# Substitutions in a nanobody modelled against a DUF4252 protein

The starting design is a 124-residue nanobody (VHH) that adopts no reliable position on its target, a DUF4252 domain-containing protein from unclassified Ignavibacteria. All structures and outcomes here are computed, and no binding has been measured.

Target sequence, possibly a single domain: MKYGKFLVIFIILFTFSAFAQNEYSKEPGYFNFGDLSMFEQGDGVTEVFLESNILQLVATVTEDEEPELSAMLNGLQLVKVNVFEVSDKNENGLRNKIDDLDKKLVSQKWDRIVRTKGGEEVVNVYIKTSGKKDIEGLVVTTLDKSGEAVFVNIVGIIDLKKIGKLGAKFDIPTLDKIDKQ

Starting nanobody: QVQLQESGGGLVQTGGSLRLSCKASGRTSIILTMAWSRQAPGKQREFVASIMLIRGITYYSGSVKGRFTVSRDNAKETVYLQMNDLKPEDSAVYYCAADQGLPDDDDLSEYDYWGRGTQVTVSS

Predicted starting complex, target first:
């Protein structure tokens, strides 16, 4: 559907600050990727930072066509994405960062549900659950040697069945790949 | 697309035991929950037990709690239902179910994938 890729996908918000990251640090589904500034010196740097006010607006305009996605969007607090072009100069650093994040995620009790090893493409998917089987957070890290590295954190009540549609709605490249794993 | 195949059903006497298996195949990497249900002739399908595959968290209906045990072997992509102290009212077709999310424990309507079932008959 043409309208699924419409206006909201291309809002790139570079204005988030340390205060915004501190605001979410108490949420169980928030994950701090730490310093990524060393990877920002390429041409293909993209940051997406969608807070609840934007997510709720998209939920409202989505309700008639995709009511289940709209319901999930109303339960989200944050969609955070960082995208970096991979080059020979930064590939090893990005791989080391992904490995370091894996250790931190596991130590913070995130459950790893997808892990591909080796080769030119890496995909890791982590969920944060609490007590009653609710998924309250999602982290996705990917690296494609000939393309991009992508770091995603979604905070809020998550339905994995709808993550591919969310990725399509906001043009987030890794999220539509989760259904293919 | 996930395919589920139950096995291990059969005829058993009251007080006996039986172990059911359910093997999942296809796109199983994101299956997070599996469950057992059953349906006796003329009855509605009812929840029996569920298991969250990542953490092994289980839930049982009151009618089977203490007698049945659900377990998993993630390497074989298989869940089991160990049924002990069987009673004639346990006679039913037992169905395996699976879901990509975390359904409420006894809500069978949330499960997207279903097997064909295996018959369990408990004689008096």
């Amino acid at each position: 559907m043409k309208y699924g890729k419409f206006l909201v996908i291309f809002i790139i918000l570079f204005t988030f600050s340390a205060f915004a990251q501190n605001e979410y640090s108490k949420e169980p589904g928030y994950f701090n990727f730490g310093d990524l500034s060393m990877f920002e010196q390429g041409d293909g740097v993209t940051e997406v930072f969608l807070e609840s006010n934007i997510l709720q607006l998209v939920a409202t305009v989505t309700e008639d066509e995709e009511p289940e996605l709209s319901a999930m969007l109303n339960g989200l607090q944050l969609v955070k994405v960082n995208v970096f072009e991979v080059s020979d100069k930064n590939e090893n650093g990005l791989r080391n960062k992904i490995d370091d994040l894996d250790k931190k995620l596991v130590s913070q009790k995130w459950d790893r549900i997808v892990r591909t090893k080796g080769g030119e493409e890496v995909v890791n998917v982590y969920i944060k659950t609490s007590g009653k089987k609710d998924i309250e957070g999602l982290v996705v890290t990917t690296l494609d040697k000939s393309g991009e590295a992508v770091f995603v954190n979604i905070v809020g009540i998550i339905d994995l069945k709808k993550i591919g549609k969310l990725g399509a709605k906001f043009d987030i490249p890794t999220l539509d790949k989760i259904d293919k794993q | 697309q996930v395919q589920l195949q139950e096995s291990g059903g059969g005829l058993v006497q009251t007080g006996g035991s039986l172990r059911l298996s359910c093997k999942a195949s296809g796109r199983t990497s994101i299956i997070l929950t599996m469950a057992w249900s059953r349906q006796a002739p003329g009855k509605q399908r009812e929840f029996v037990a569920s298991i969250m595959l990542i953490r092994g968290i289980t839930y049982y209906s009151g009618s089977v709690k203490g007698r049945f045990t659900v377990s998993r072997d993630n390497a074989k992509e298989t869940v089991y239902l160990q049924m002990n102290d069987l009673k004639p009212e346990d006679s039913a077709v037992y169905y395996c179910a699976a879901d990509q999310g975390l359904p409420d424990d006894d809500d069978l309507s949330e499960y997207d994938y279903w097997g064909r079932g295996t018959q369990v008959t408990v004689s008096s």

Numbering is sequential along each chain. Substitutions are always in the binder, and each variant is compared with the parent sequence, the best design up to that point.

1. In the model, R27P, I30F, R55H and D99V render the binder far stickier toward the target. A defined complex appears, with F30 of CDR1 nestled among target I113, V114, L160, I178 and D179, a largely hydrophobic patch that plausibly suits an aromatic ring. P27 rests against target K180, H55 of CDR2 hydrogen-bonds to target D111, and V99 of CDR3 grazes target K161. Credit cannot be divided, and all four pass into the parent sequence.

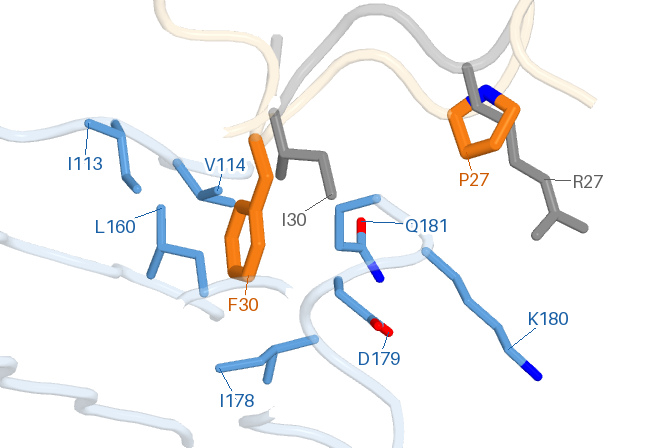
I30F and R27P beside target I113, V114, L160 and I178 to Q181, with old side chains gray, new ones orange and target residues blue. Dashes in these pictures mark polar contacts in a single prediction; a bond that most other predictions lack is treated as absent in the text.

2. Following P27Q, L102Q, D104Q and D112W, the binder is predicted to bind far more weakly, and loses its defined position. In the parent's CDR3, L102 leans on target K133, D104 brushes it, and D112 forms a salt bridge with target K161. Removing two acids beside lysines may be costly, although P27's contact is also at stake.

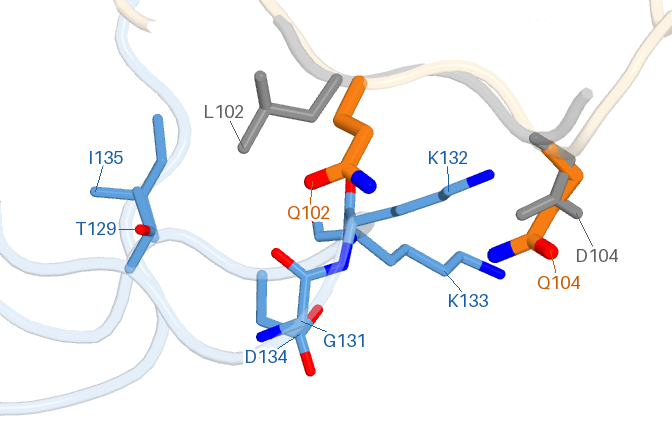
L102Q and D104Q, laid onto the parent's pose, near target T129, K132, K133 and I135.

3. Computed for P27E and D105K: far weaker binding, with no dependable placement. Glutamate might have paired with target K180, but it replaces the rigid proline resting there. Binder D105 has no stable contact, though reversing its charge may be unfavorable near a lysine-rich surface.

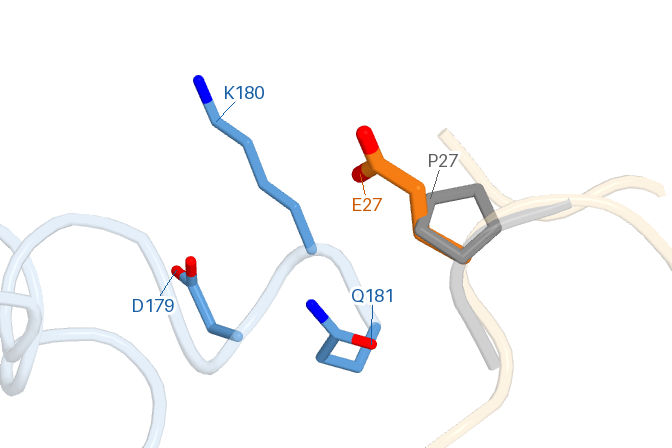
P27E, laid onto the parent's pose, near target D179, K180 and Q181.

4. F30E and L102Y leave the binder far less sticky in the prediction, and the complex becomes uncertain. Glutamate would put a charge into F30's hydrophobic patch, next to the acidic target D179, which is probably expensive. Tyrosine also adds bulk where L102 meets target K133.

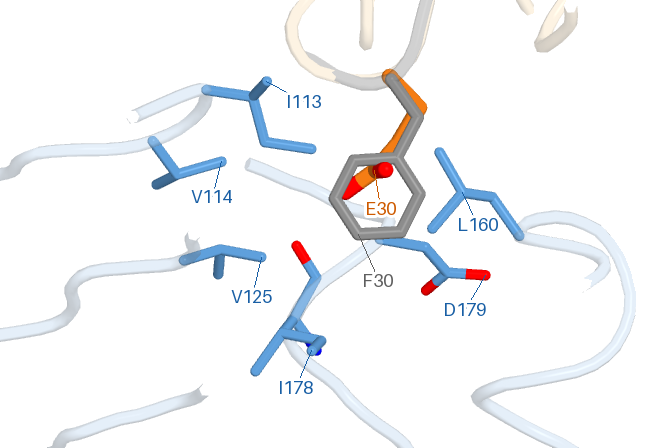
F30E, laid onto the parent's pose, among target I113, V114, V125, L160, I178 and D179.

5. With P27K, F30H, I54L and Q100W, the binder is expected to bind far more weakly. H30 hydrogen-bonds to the backbone of target I178 but abandons target I113, V114 and L160. W100 shifts from target K161 into that patch, evidently without compensating. L54 retains target D111 but loses I113, K27 only skims the target's C-terminus, and binder S29 loses its hydrogen bond to target Q181.

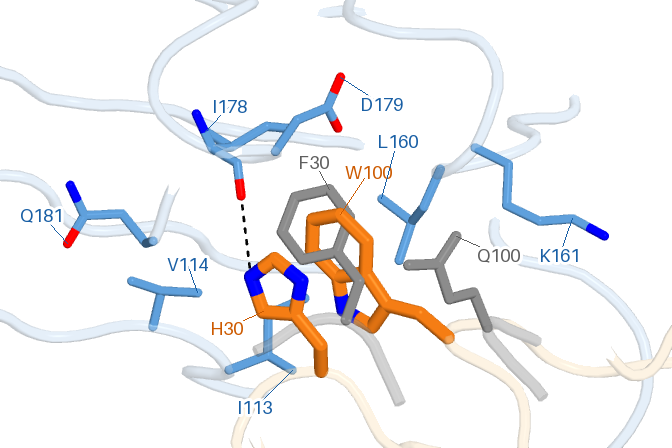
F30H and Q100W near target I113, V114, L160, K161 and I178.

6. The calculation for S29T and L102E gives far weaker binding and no settled complex. S29 hydrogen-bonds to the backbone of target Q181, an arrangement that threonine's extra methyl might crowd. Glutamate at 102 offers target K133 a countercharge, but gives up leucine's nonpolar contact.

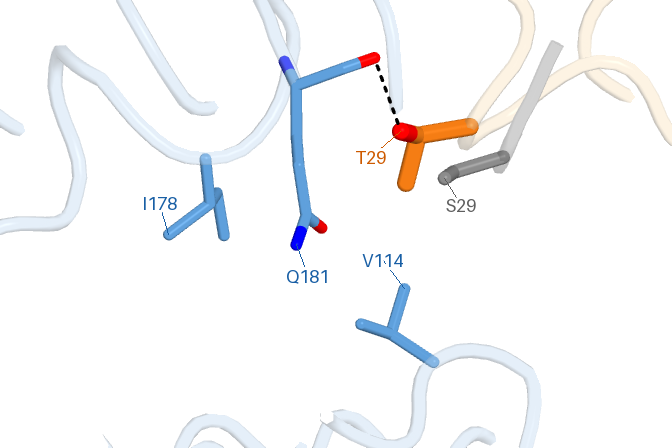
S29T near target V114, I178 and Q181.

7. P27G, S29N, F30N and Q100E make the modelled binder far less sticky, with no clear docking position. CDR1 trades its rigid proline, hydrogen-bonding serine and aromatic ring for flexible or polar residues, probably undermining its hold. Any attraction between E100 and target K161, which Q100 touches in the parent, is insufficient.

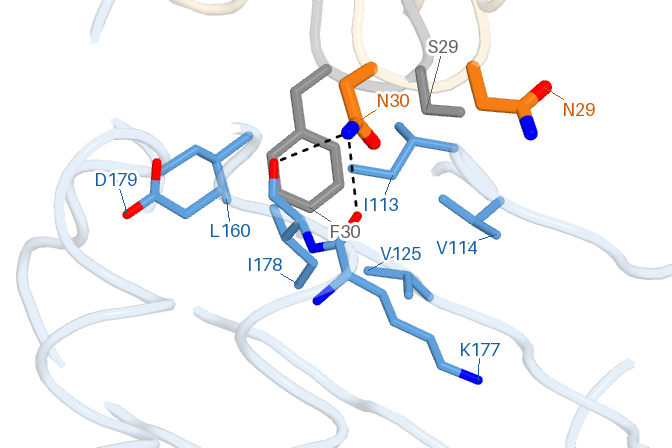
F30N and S29N near target I113, V114, V125, L160 and I178.

8. Following M52Q and Q100M, the binder is predicted to bind far more strongly. Neither residue at CDR2 position 52 makes a lasting contact. Methionine at 100 lies against target K161, as glutamine did, and may better suit the lysine's hydrocarbon stem. Binder E110 also gains a salt bridge with target K133. These modest changes only partly explain the gain, and both substitutions join the parent sequence.

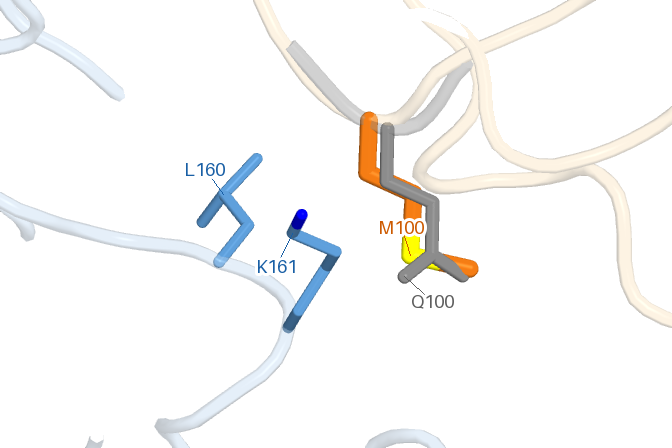
Q100M beside target L160 and K161.

9. Computed for F30I and E110Q: far weaker binding. Isoleucine keeps target I113, I178 and D179 but misses V114, V125 and L160, suggesting that hydrophobicity without the ring's reach is not enough. Q110 cannot maintain the salt bridge with target K133, and although binder D104 takes it over, the loss is not made good.

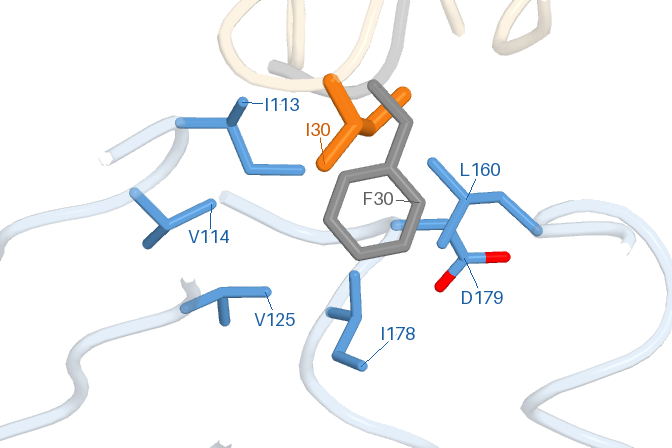
F30I among target I113, V114, V125, L160, I178 and D179.

10. M100K and D112E render the binder less sticky in the model. K100 leaves target K161 and hydrogen-bonds to the backbone of target D179. E112 still touches K161 but forms no salt bridge, so the acid's length may matter as well as its charge. Binder D105 replaces E110 as the partner of target K133.

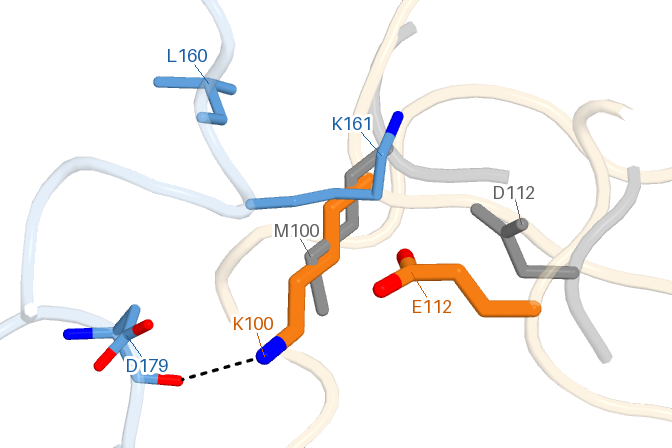
M100K and D112E near target L160, K161 and D179.

11. After P27L and I54Y, predicted binding is far weaker. L27 touches target K180 and Q181, where proline now only brushes Q181, so proline's value may lie in shaping the loop. The bulkier Y54 keeps target I113 but loses D111, and binder F30 loses target V125. New contacts from binder L32 to target I127 and I135 do not compensate.

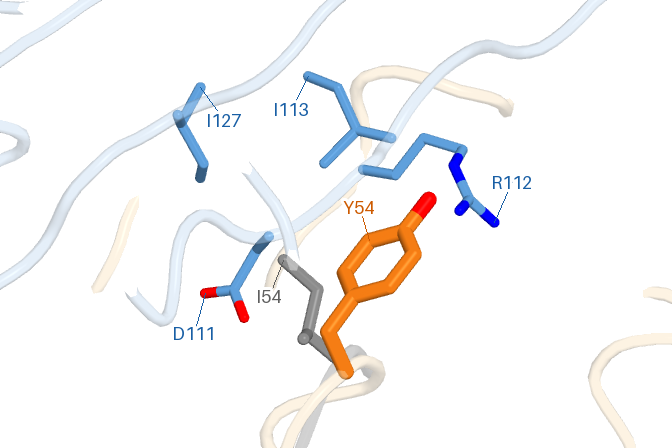
I54Y near target D111, R112, I113 and I127.

12. The prediction for P27R, F30I, M100A and L102A is far weaker binding, without a reliable pose. The first two restore the starting CDR1. The alanines remove most of the side chains that meet target K161, T129 and K133, so both loops probably lose their hold.

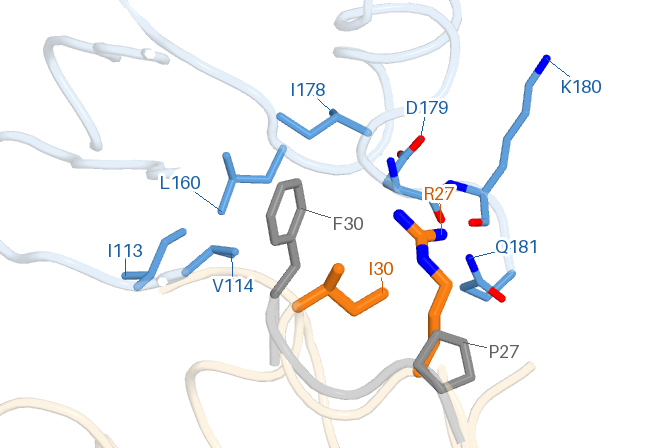
F30I and P27R, laid onto the parent's pose, near target I113, V114, L160 and I178 to Q181.

13. P27H, M100L, P103N and E110W make the binder far less sticky by computation, and its placement becomes uncertain. Tryptophan removes the charge that pairs with target K133, and branched leucine replaces methionine beside target K161. Both prolines touch the target only lightly, but replacing them could alter the loops.

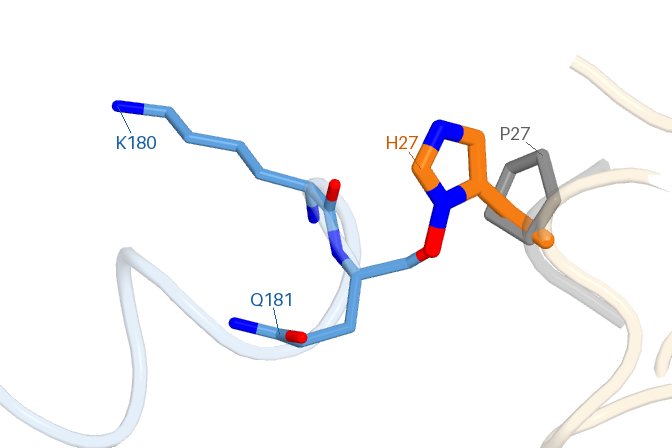
P27H beside target K180 and Q181.

14. Following F30I and L102G, the binder is expected to bind far more weakly and has no defined position. Isoleucine again replaces the ring in the hydrophobic patch, while glycine removes the side chain lying against target T129 and K133. Every replacement of L102 has accompanied a large loss, though none was tried alone.

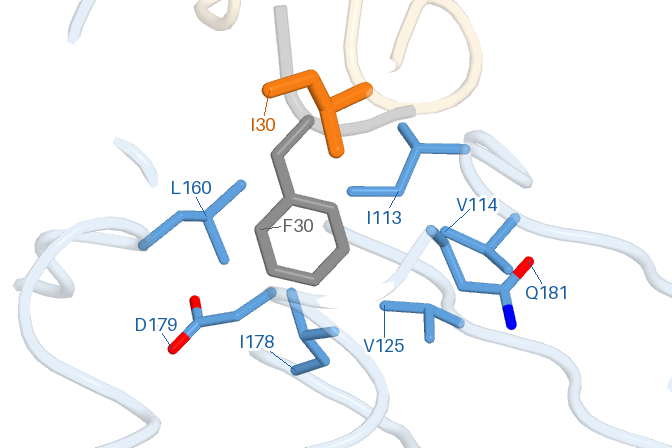
F30I among target I113, V114, V125, L160 and I178.

15. Computed for F30H and L32F: far weaker binding, with no trustworthy complex. Histidine keeps a ring at 30, but a smaller, more polar one. Binder L32 shares target I113 and L160 with F30, and phenylalanine there may crowd the patch.

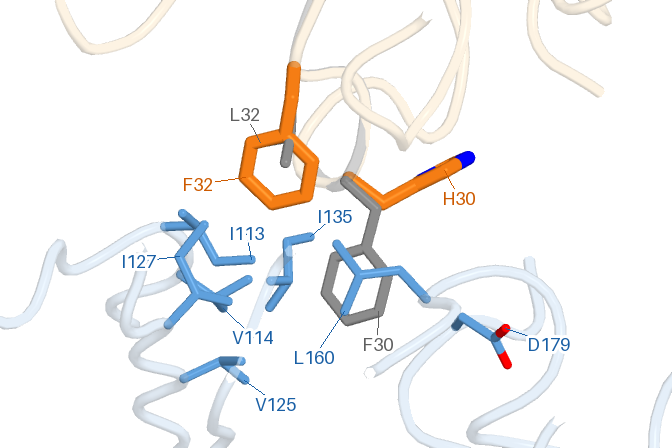
F30H and L32F, laid onto the parent's pose, near target I113, V114, V125, I127, I135 and L160.

16. In the prediction, I57Y and P103R render the binder stickier. Y57 of CDR2 lies against target K132, where isoleucine made no lasting contact, and its ring plausibly suits the lysine's stem. Binder Q52 now hydrogen-bonds to the K132 backbone, H55 reaches target T129 and L102 reaches target I135. R103 replaces a faint contact with target K133 and sits near the like-charged target K161, while binder E110 loses its salt bridge. The gain therefore seems likelier to come from tyrosine, though neither substitution is isolated. Both are kept.

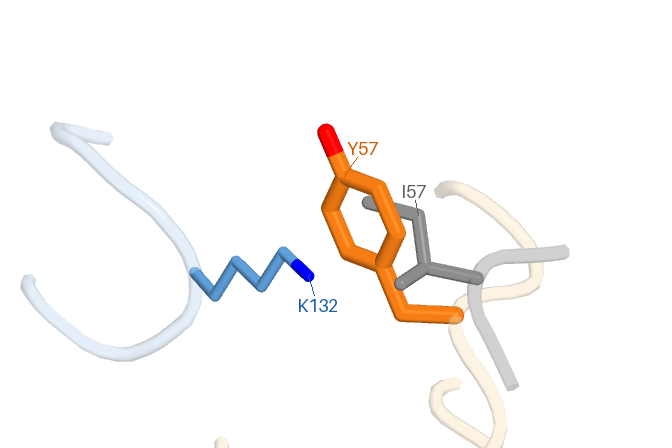
I57Y beside target K132.

The best design overall combines variants 1, 8 and 16, and is predicted to bind far more strongly than the start, through a well-defined interface.

Final nanobody: QVQLQESGGGLVQTGGSLRLSCKASGPTSFILTMAWSRQAPGKQREFVASIQLIHGYTYYSGSVKGRFTVSRDNAKETVYLQMNDLKPEDSAVYYCAAVMGLRDDDDLSEYDYWGRGTQVTVSS

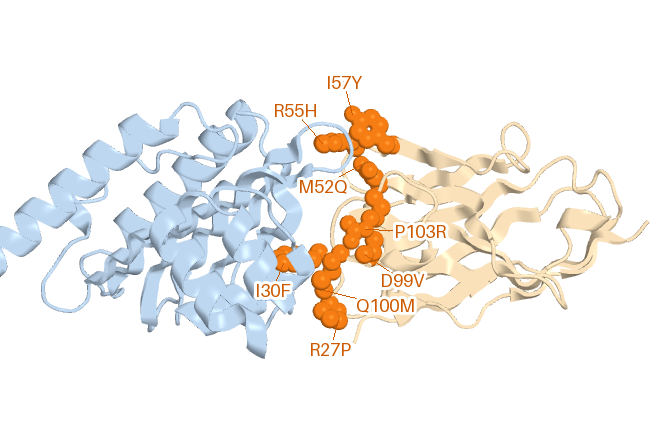
The final complex, with the target pale blue, the binder pale orange and side chains differing from the start as orange spheres.

Because substitutions always came in groups, preferences at single positions are inferences. The predictions favor a large, nonpolar ring at binder position 30, reaching target I113, V125, L160 and I178, with L32 and I54 extending the hydrophobic contact. Around this core they favor P27 and the small, hydrogen-bonding S29 at the target's C-terminus, and H55 against target D111. The target's lysines appear to suit nonpolar contact along their stems, from binder Y57 at K132, L102 at K133 and M100 at K161, supported by Q52's hydrogen bond to the K132 backbone and D112's salt bridge to K161. The predictions argue against smaller or polar residues at 30, replacing P27 or L102, adding bulk at 32 or 54, and removing CDR3 acids near the target's lysines.